The target is a bacterial gamma-glutamylcyclotransferase AIG2-like domain-containing protein.

Target sequence: MSSAAFFYGTLMTGFDRRRRAGIEGKLRHRRRGWIRASLYDLGIYPAAIPDPDGCVWGEVYDMDDPAGVLAALDEIEGYREGHPEQSLYTRHLSPVQLETGETLDAWVYFYNAPLGGAQRVASGDYLQHVRAR

Starting minibinder sequence: KLSKELREKLEKIKEEMVEEAKKLFEKYEDFKEENGKKVKSLEIYLDENGDIVEDPEDPPDYAIKIFLYKDGSIREFELFMIT

The two are predicted to dock like this:
């Protein structure tokens, strides 16, 4: 059972959100990796959509107190368990390919609402995208 | 985390946005298609006190997002710590 989380957006290193959410001290052992997904820019936060042909880069962490951390993340991401119609993001265990060559399962928040005219981030790298804008 | 006063303020803003969205539904000529459904979205951002922040450079503390579908249905979200 995975106690790992994968972040591809504003919860990555270089953003202030994990401290403001009170989870920074509970994230351990940062590793860089990617998931099979497509990435979109929603303006001030990103959306990942599952995509077997896509690549979205991010960071994997082990969570101290996984239940507590996931509860905080669910609130941030607007996930309502058992109620996908009320969830802006849904949470799924997904394979993460680590840059070291290893694979592990981690919790990932995938966007679960219309994209509208959101710009595709072709690089799959949100931090790079934000810095270039 | 939310005070009673802030929760009531956010709920009132959400209710006002829903009513405005219904009025806009009657005026829409172009909906964007997503997942086989035509939809438009409305989003506002709020600071820690529930005051509207226009064009934030940093992610705000809260957001209210509403999706209005051509069939008349509405999905609404309150997002916390979106910053």
């Amino acid at each position: 059972m995975s106690s790992a989380a994968f972040f591809y957006g504003t919860l990555m290193t270089g953003f202030d959100r994990r401290r403001r959410a009170g989870i920074e001290g509970k994230l351990r052992h940062r590793r860089r990796g990617w998931i099979r997904a497509s990435l979109y820019d929603l303006g001030i936060y990103p959306a990942a959509i599952p995509d077997p042909d896509g690549c979205v880069w991010g960071e994997v962490y082990d969570m101290d107190d996984p239940a507590g951390v996931l509860a905080a993340l669910d609130e941030i991401e607007g996930y309502r368990e058992g109620h996908p119609e009320q969830s802006l993001y849904t949470r799924h265990l997904s394979p993460v390919q680590l840059e070291t060559g290893e694979t592990l399962d981690a919790w990932v928040y995938f966007y679960n609402a219309p994209l509208g005219g959101a710009q595709r981030v072709a690089s799959g790298d949100y931090l790079q995208h934000v810095r270039a804008r | 985390k939310l005070s009673k006063e802030l929760r009531e303020k956010l709920e009132k803003i959400k209710e006002e946005m829903v009513e405005e969205a219904k009025k806009l539904f009657e005026k829409y000529e172009d909906f964007k298609e997503e997942n086989g459904k035509k939809v438009k979205s409305l989003e506002i951002y709020l600071d820690e006190n529930g005051d509207i922040v226009e064009d934030p450079e940093d992610p705000p503390d809260y957001a209210i997002k509403i999706f209005l579908y051509k069939d008349g249905s509405i999905r609404e979200f309150e997002l916390f710590m979106i910053t």

All structures and binding effects here are model predictions, so experiments might show something different.

With I82D, the binder is predicted to grip the target about as well as the starting design does. In the binder's C-terminal loop, I82 lies against target Y45, whereas aspartate only grazes target R20. Binder M81 and T83 pick up contacts with target R17 and A21, respectively, which may offset the lost packing. The starting sequence remains the working design.

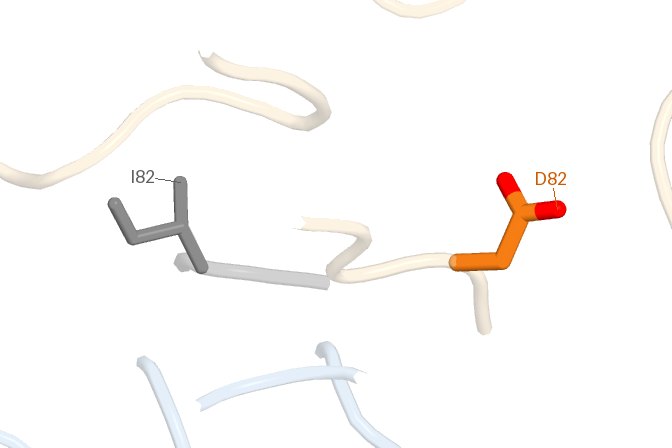
I82D is shown with the old binder laid onto the new pose, the old side chain gray and the new one orange, and no target residue (blue in close-ups) near enough to draw. The close-ups each come from a single predicted structure, whose polar contacts are dashed; only those that persist from model to model count as bonds in the text.

The F80W variant shows essentially unchanged predicted binding. In the same loop, F80 rests against target E75, while the larger tryptophan rests against target I76, and binder M81 gains a contact with target R17. Either aromatic ring seems able to find a surface on this target helix. F80 stays.

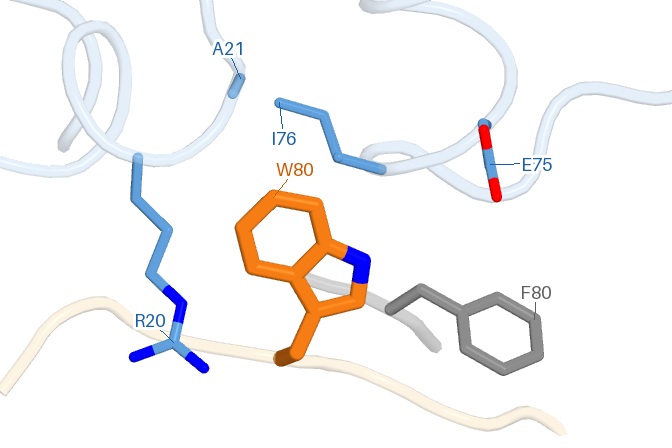
F80W is shown with target R20, A21, E75 and I76.

The predicted binding outcome for L79F, compared with the working design, is a wash. Leucine and phenylalanine at this loop position both contact target Y45 and L88, so one hydrophobic side chain appears to stand in for the other. Added contacts from binder F77 to target A113 and binder M81 to target R17 bring no clear benefit, and the mutation is not kept.

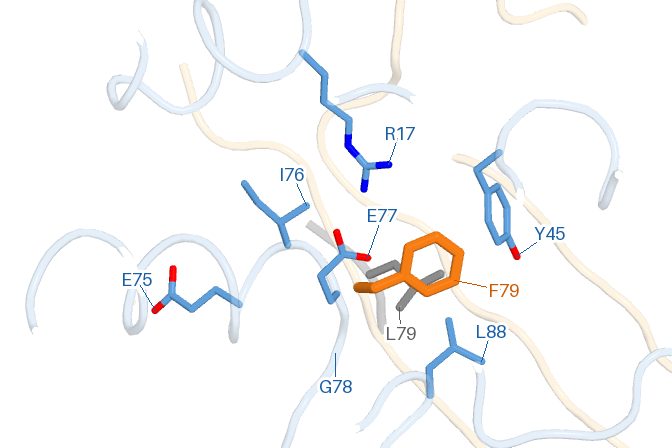
L79F is shown among target residues including Y45, I76 and L88.

With Y45F/K65F/L79F, the binder is predicted to grip the target worse. In the working design, the binder's Y45 on strand 2 meets target I44, its K65 on strand 4 hydrogen-bonds to target Y45 and Y111, and its L79 meets target Y45 and L88. The variant cannot be placed reliably, so its contacts are unknown. L79F is tolerated alone, which points to the other mutations or to the combination. None is carried forward.

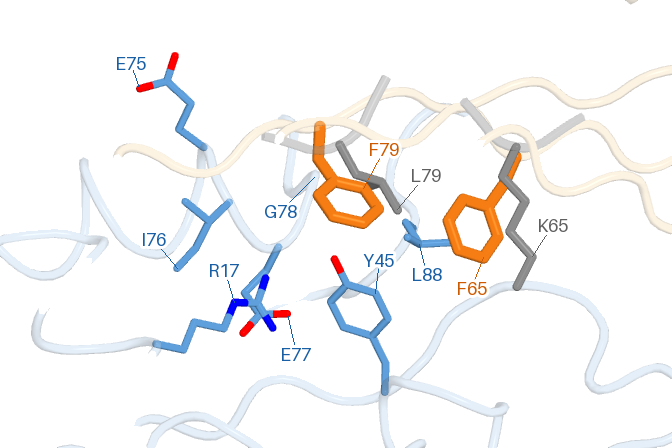
L79F and K65F are shown with target residues including Y45, E75 and L88.

The K65Y variant shows poorer predicted binding. Lysine's flexible chain brings its amino group within hydrogen-bonding reach of target Y45 and Y111, an arrangement that a rigid ring probably cannot reproduce. That would also fit the variant containing K65F, though again there is no dependable pose to inspect. K65 stays.

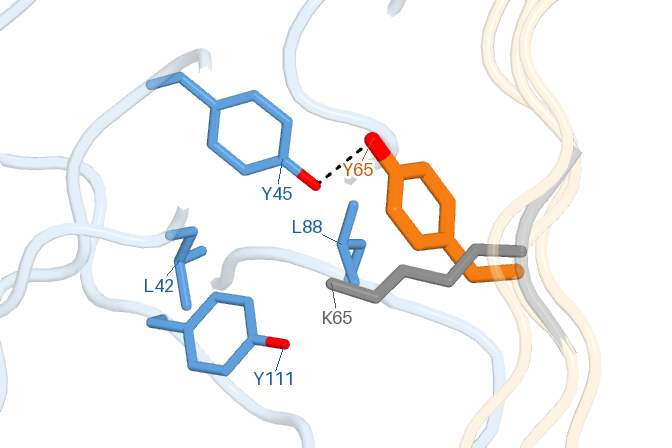
K65Y is shown with target L42, Y45, L88 and Y111.

For E34P, the computed binding outcome against the working design is a wash. E34, on binder strand 1, contacts target P114 and L115 and hydrogen-bonds to the L115 backbone. Proline makes no consistent contact, but binder F31 now meets target G116 and binder E33 meets target P114. These neighbors may compensate along the same target loop. E34 is retained.

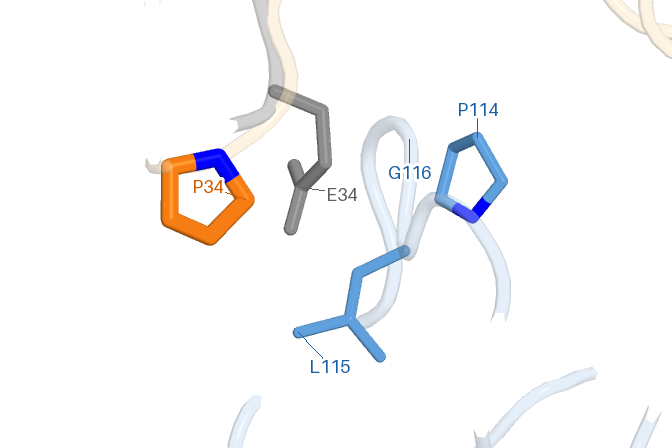
E34P is shown with target P114, L115 and G116.

With K1L, the binder is predicted to grip the target better. The N-terminal lysine lies against target E75 and forms a salt bridge with it, while leucine keeps the packing without the charge pair. An exposed salt bridge on a flexible terminus may be worth little, and leucine may suit the nonpolar stem of the glutamate, but the contacts alone do not explain the gain. K1L enters the working design.

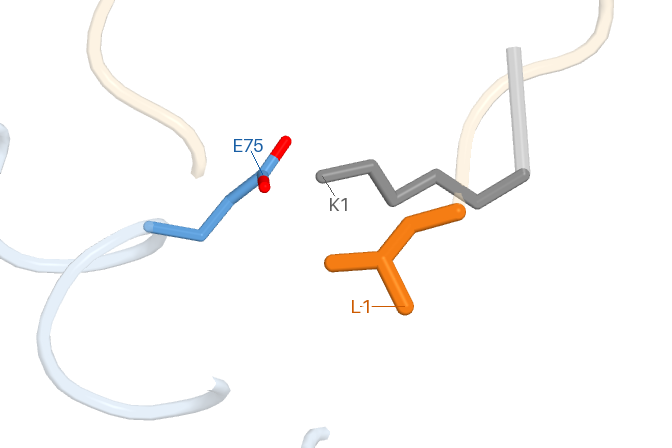
K1L is shown with target E75.

The E43D/F67R/F80I variant shows far poorer predicted binding. Beforehand, binder E43 on strand 2 hydrogen-bonds to target Y45, binder F67 on strand 4 covers target L88, A113 and P114, and binder F80 meets target E75. No trustworthy pose emerges afterward. Aspartate shortens the reach for a hydrogen bond, arginine brings charge to a nonpolar patch, and isoleucine removes an aromatic face. Any of these could contribute, and all three are dropped.

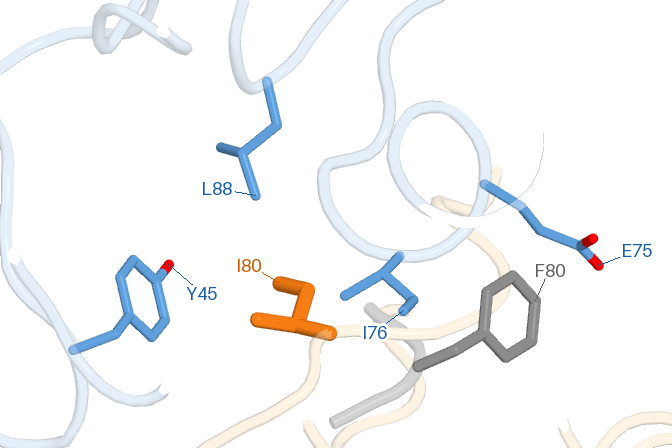
F80I is shown with target Y45, E75, I76 and L88.

Relative to the working design, the modelled binding outcome for P59D is a wash. This binder loop proline only brushes target I44, and aspartate finds no lasting partner. The position seems too peripheral for the added charge to matter, and P59 stays.

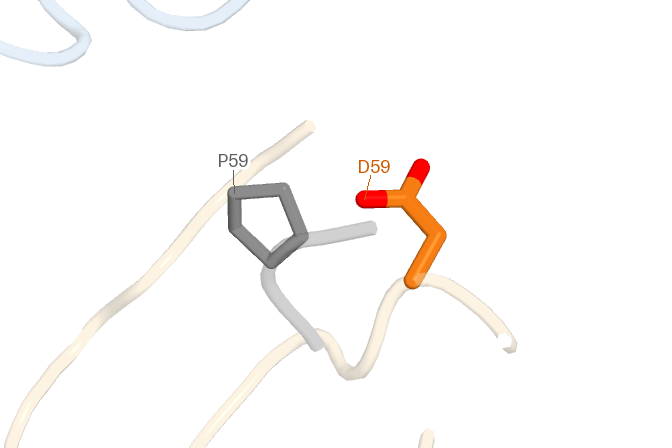
P59D is shown with the old binder laid onto the new pose and no target residue near enough to draw.

With T83H, the binder is expected to grip the target less well. The C-terminal threonine makes only marginal contact with target R20, while histidine forms a backbone-to-backbone hydrogen bond with target R17. The contacts do not account for the loss, and an extra hydrogen bond evidently need not improve a prediction. T83 is retained.

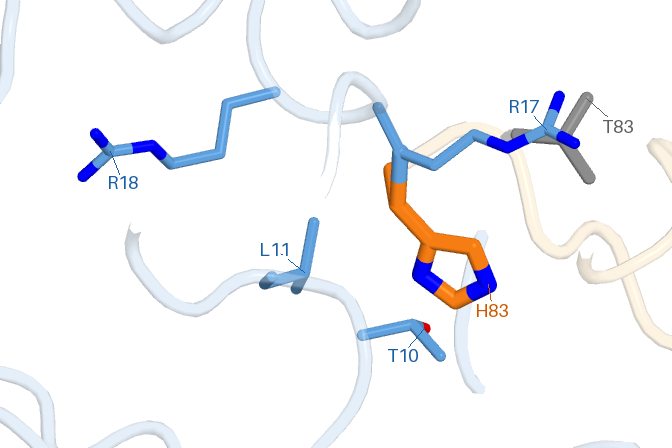
T83H is shown with target T10, L11, R17 and R18, with the old binder laid onto the new pose.

The F80S variant shows weaker predicted binding. Phenylalanine lies against target E75, whereas the small, polar serine only skims E75 and I76. The salt bridge from binder R7 to target E75 also disappears. Since tryptophan is tolerated here, a bulky side chain probably helps seat this loop against the target. F80 stays.

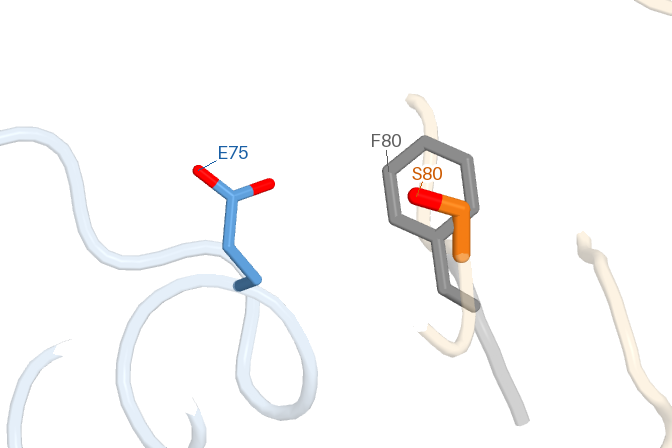
F80S is shown with target E75.

The predicted binding outcome for L1M/L2M/L79P, compared with the working design, is a gain. At the binder's N-terminus, M1 keeps leucine's contact with target E75 and also reaches A72, while M2 grazes E75 where L2 has no regular partner. In the C-terminal loop, P79 gives up leucine's packing against target Y45 and L88 and only brushes E75.

Elsewhere, binder E43 gains packing against target Y45, binder F77 meets target A113, and the backbone of binder P60 hydrogen-bonds to target R17, while binder F80 leaves target E75. Proline restricts the backbone and may reshape the loop, but the gain cannot be assigned to one mutation from this variant. All three enter the working design.

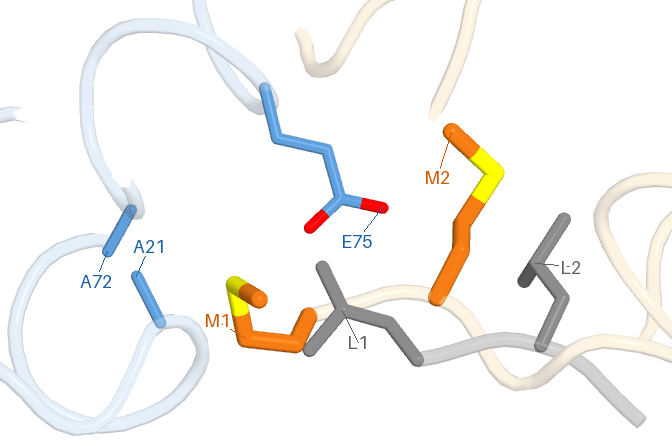
L1M and L2M are shown with target A21, A72 and E75.

With K32Q, the binder's predicted grip on the target is about the same. Lysine and glutamine at this strand 1 position both make only glancing contact with target G116, so the positive charge appears to contribute little. K32 stays.

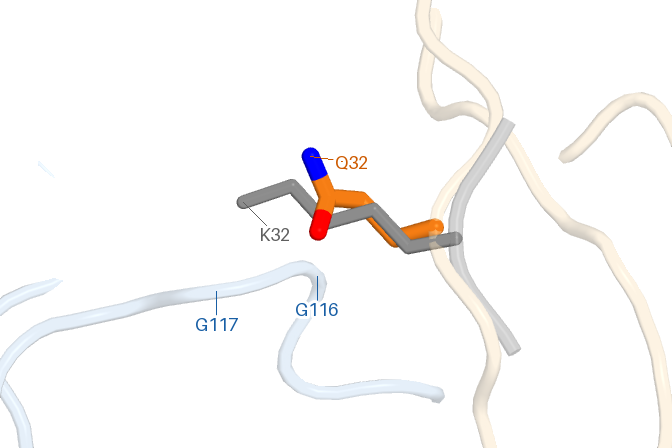
K32Q is shown with target G116 and G117.

The M1L variant shows little change in computed binding. Leucine keeps methionine's contacts with target A72 and E75 and adds I76. Either hydrophobic side chain seems to suit this helix, which suggests that the gain from L1M/L2M/L79P owes more to L2M, L79P or both. The working design keeps M1.

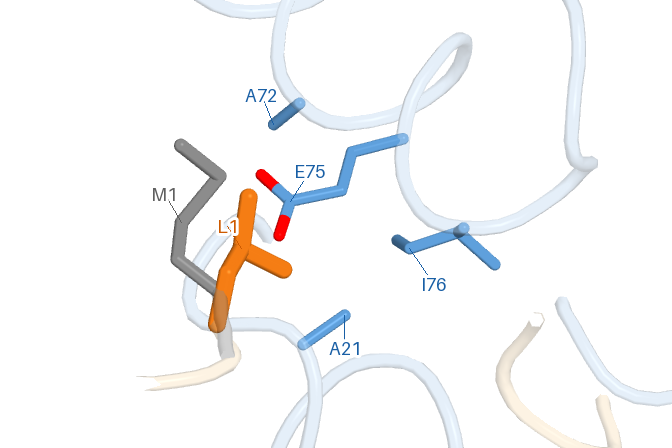
M1L is shown with target A21, A72, E75 and I76.

For M2Y, the predicted binding outcome against the working design is a wash. Tyrosine settles against target E75, which methionine only grazes, and binder E78 gains a contact with target G78. The fuller packing brings no clear advantage, perhaps because it lies at the edge of the interface. M2 is retained.

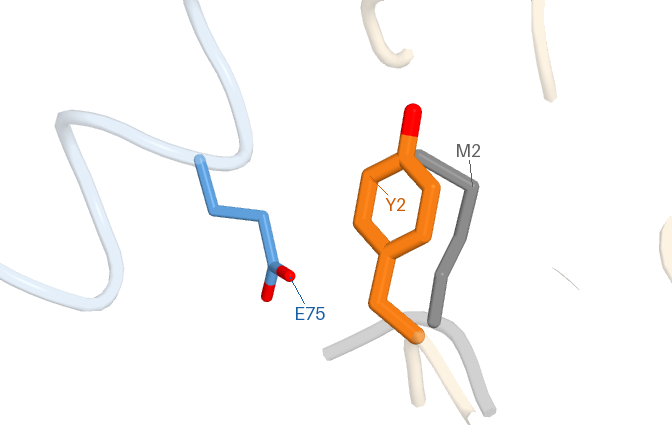
M2Y is shown with target E75.

With E78P, the binder is predicted to grip the target better. In the C-terminal loop, glutamate only skims target G78, R80 and Q86, while proline sits against G78 and R80. Binder T83 gains a hydrogen bond to target T10. In exchange, the backbones of binder P60 and I82 lose their hydrogen bonds to target R17, and binder F77 leaves target A113. A second proline beside P79 may stiffen the loop in a shape that fits this surface. E78P enters the working design.

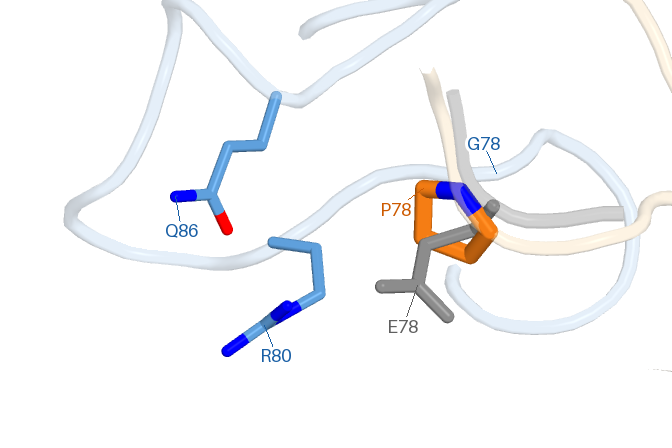
E78P is shown with target G78, R80 and Q86.

The best design overall carries K1M/L2M/E78P/L79P relative to the start. Its predicted binding is far better, and its interface is modelled with confidence.

Final sequence: MMSKELREKLEKIKEEMVEEAKKLFEKYEDFKEENGKKVKSLEIYLDENGDIVEDPEDPPDYAIKIFLYKDGSIREFPPFMIT

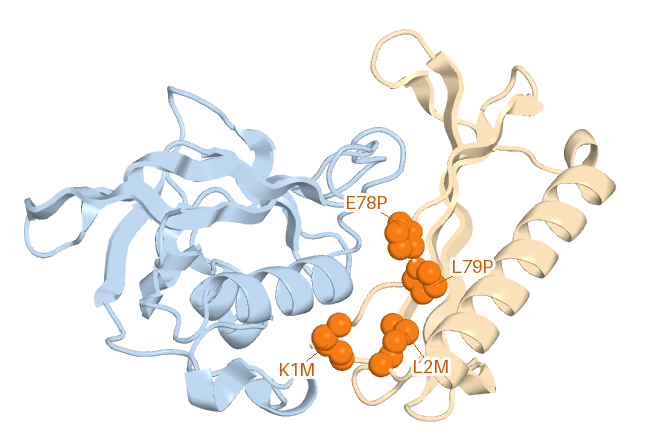
The whole final complex is shown with the target pale blue, the binder pale orange and the side chains that differ from the start as orange spheres.

The predictions favor a binder that surrounds target Y45 and covers the loops nearby. From the binder's strands, E43 hydrogen-bonds to target Y45, and K65 to both Y45 and Y111, so long polar side chains appear to suit these positions. Aromatic rings supply much of the packing: binder Y45 lies on target I44, binder F67 on target A113 and P114, and binder F77 on target Q86, S87 and L88. Binder D61 forms a salt bridge with target R20, and binder R75 hydrogen-bonds to the backbone of target E85 and N112. Of these binder positions, only 65 is tested alone.

At the binder's ends, the predictions favor methionine or leucine at position 1, against target A72 and E75, and proline at 78 in a design already carrying M2 and P79. They also favor a large aromatic at 80, judging from variants without those prolines. In the final pose, binder F80 covers target Y45 and L88, the patch that L79 occupies at the start. Binder M81 lies on target I76, I82 on target I44 and Y45, and T83 on target T10 and L11, while binder R7 pairs with target E75.

The predictions disfavor lysine at binder position 1, an aromatic ring at 65, serine at 80, histidine at 83 and the E43D/F67R/F80I combination. The single mutations tried at binder positions 2, 32, 34, 59 and 82 change predicted binding little, so these look like the places with room for variation.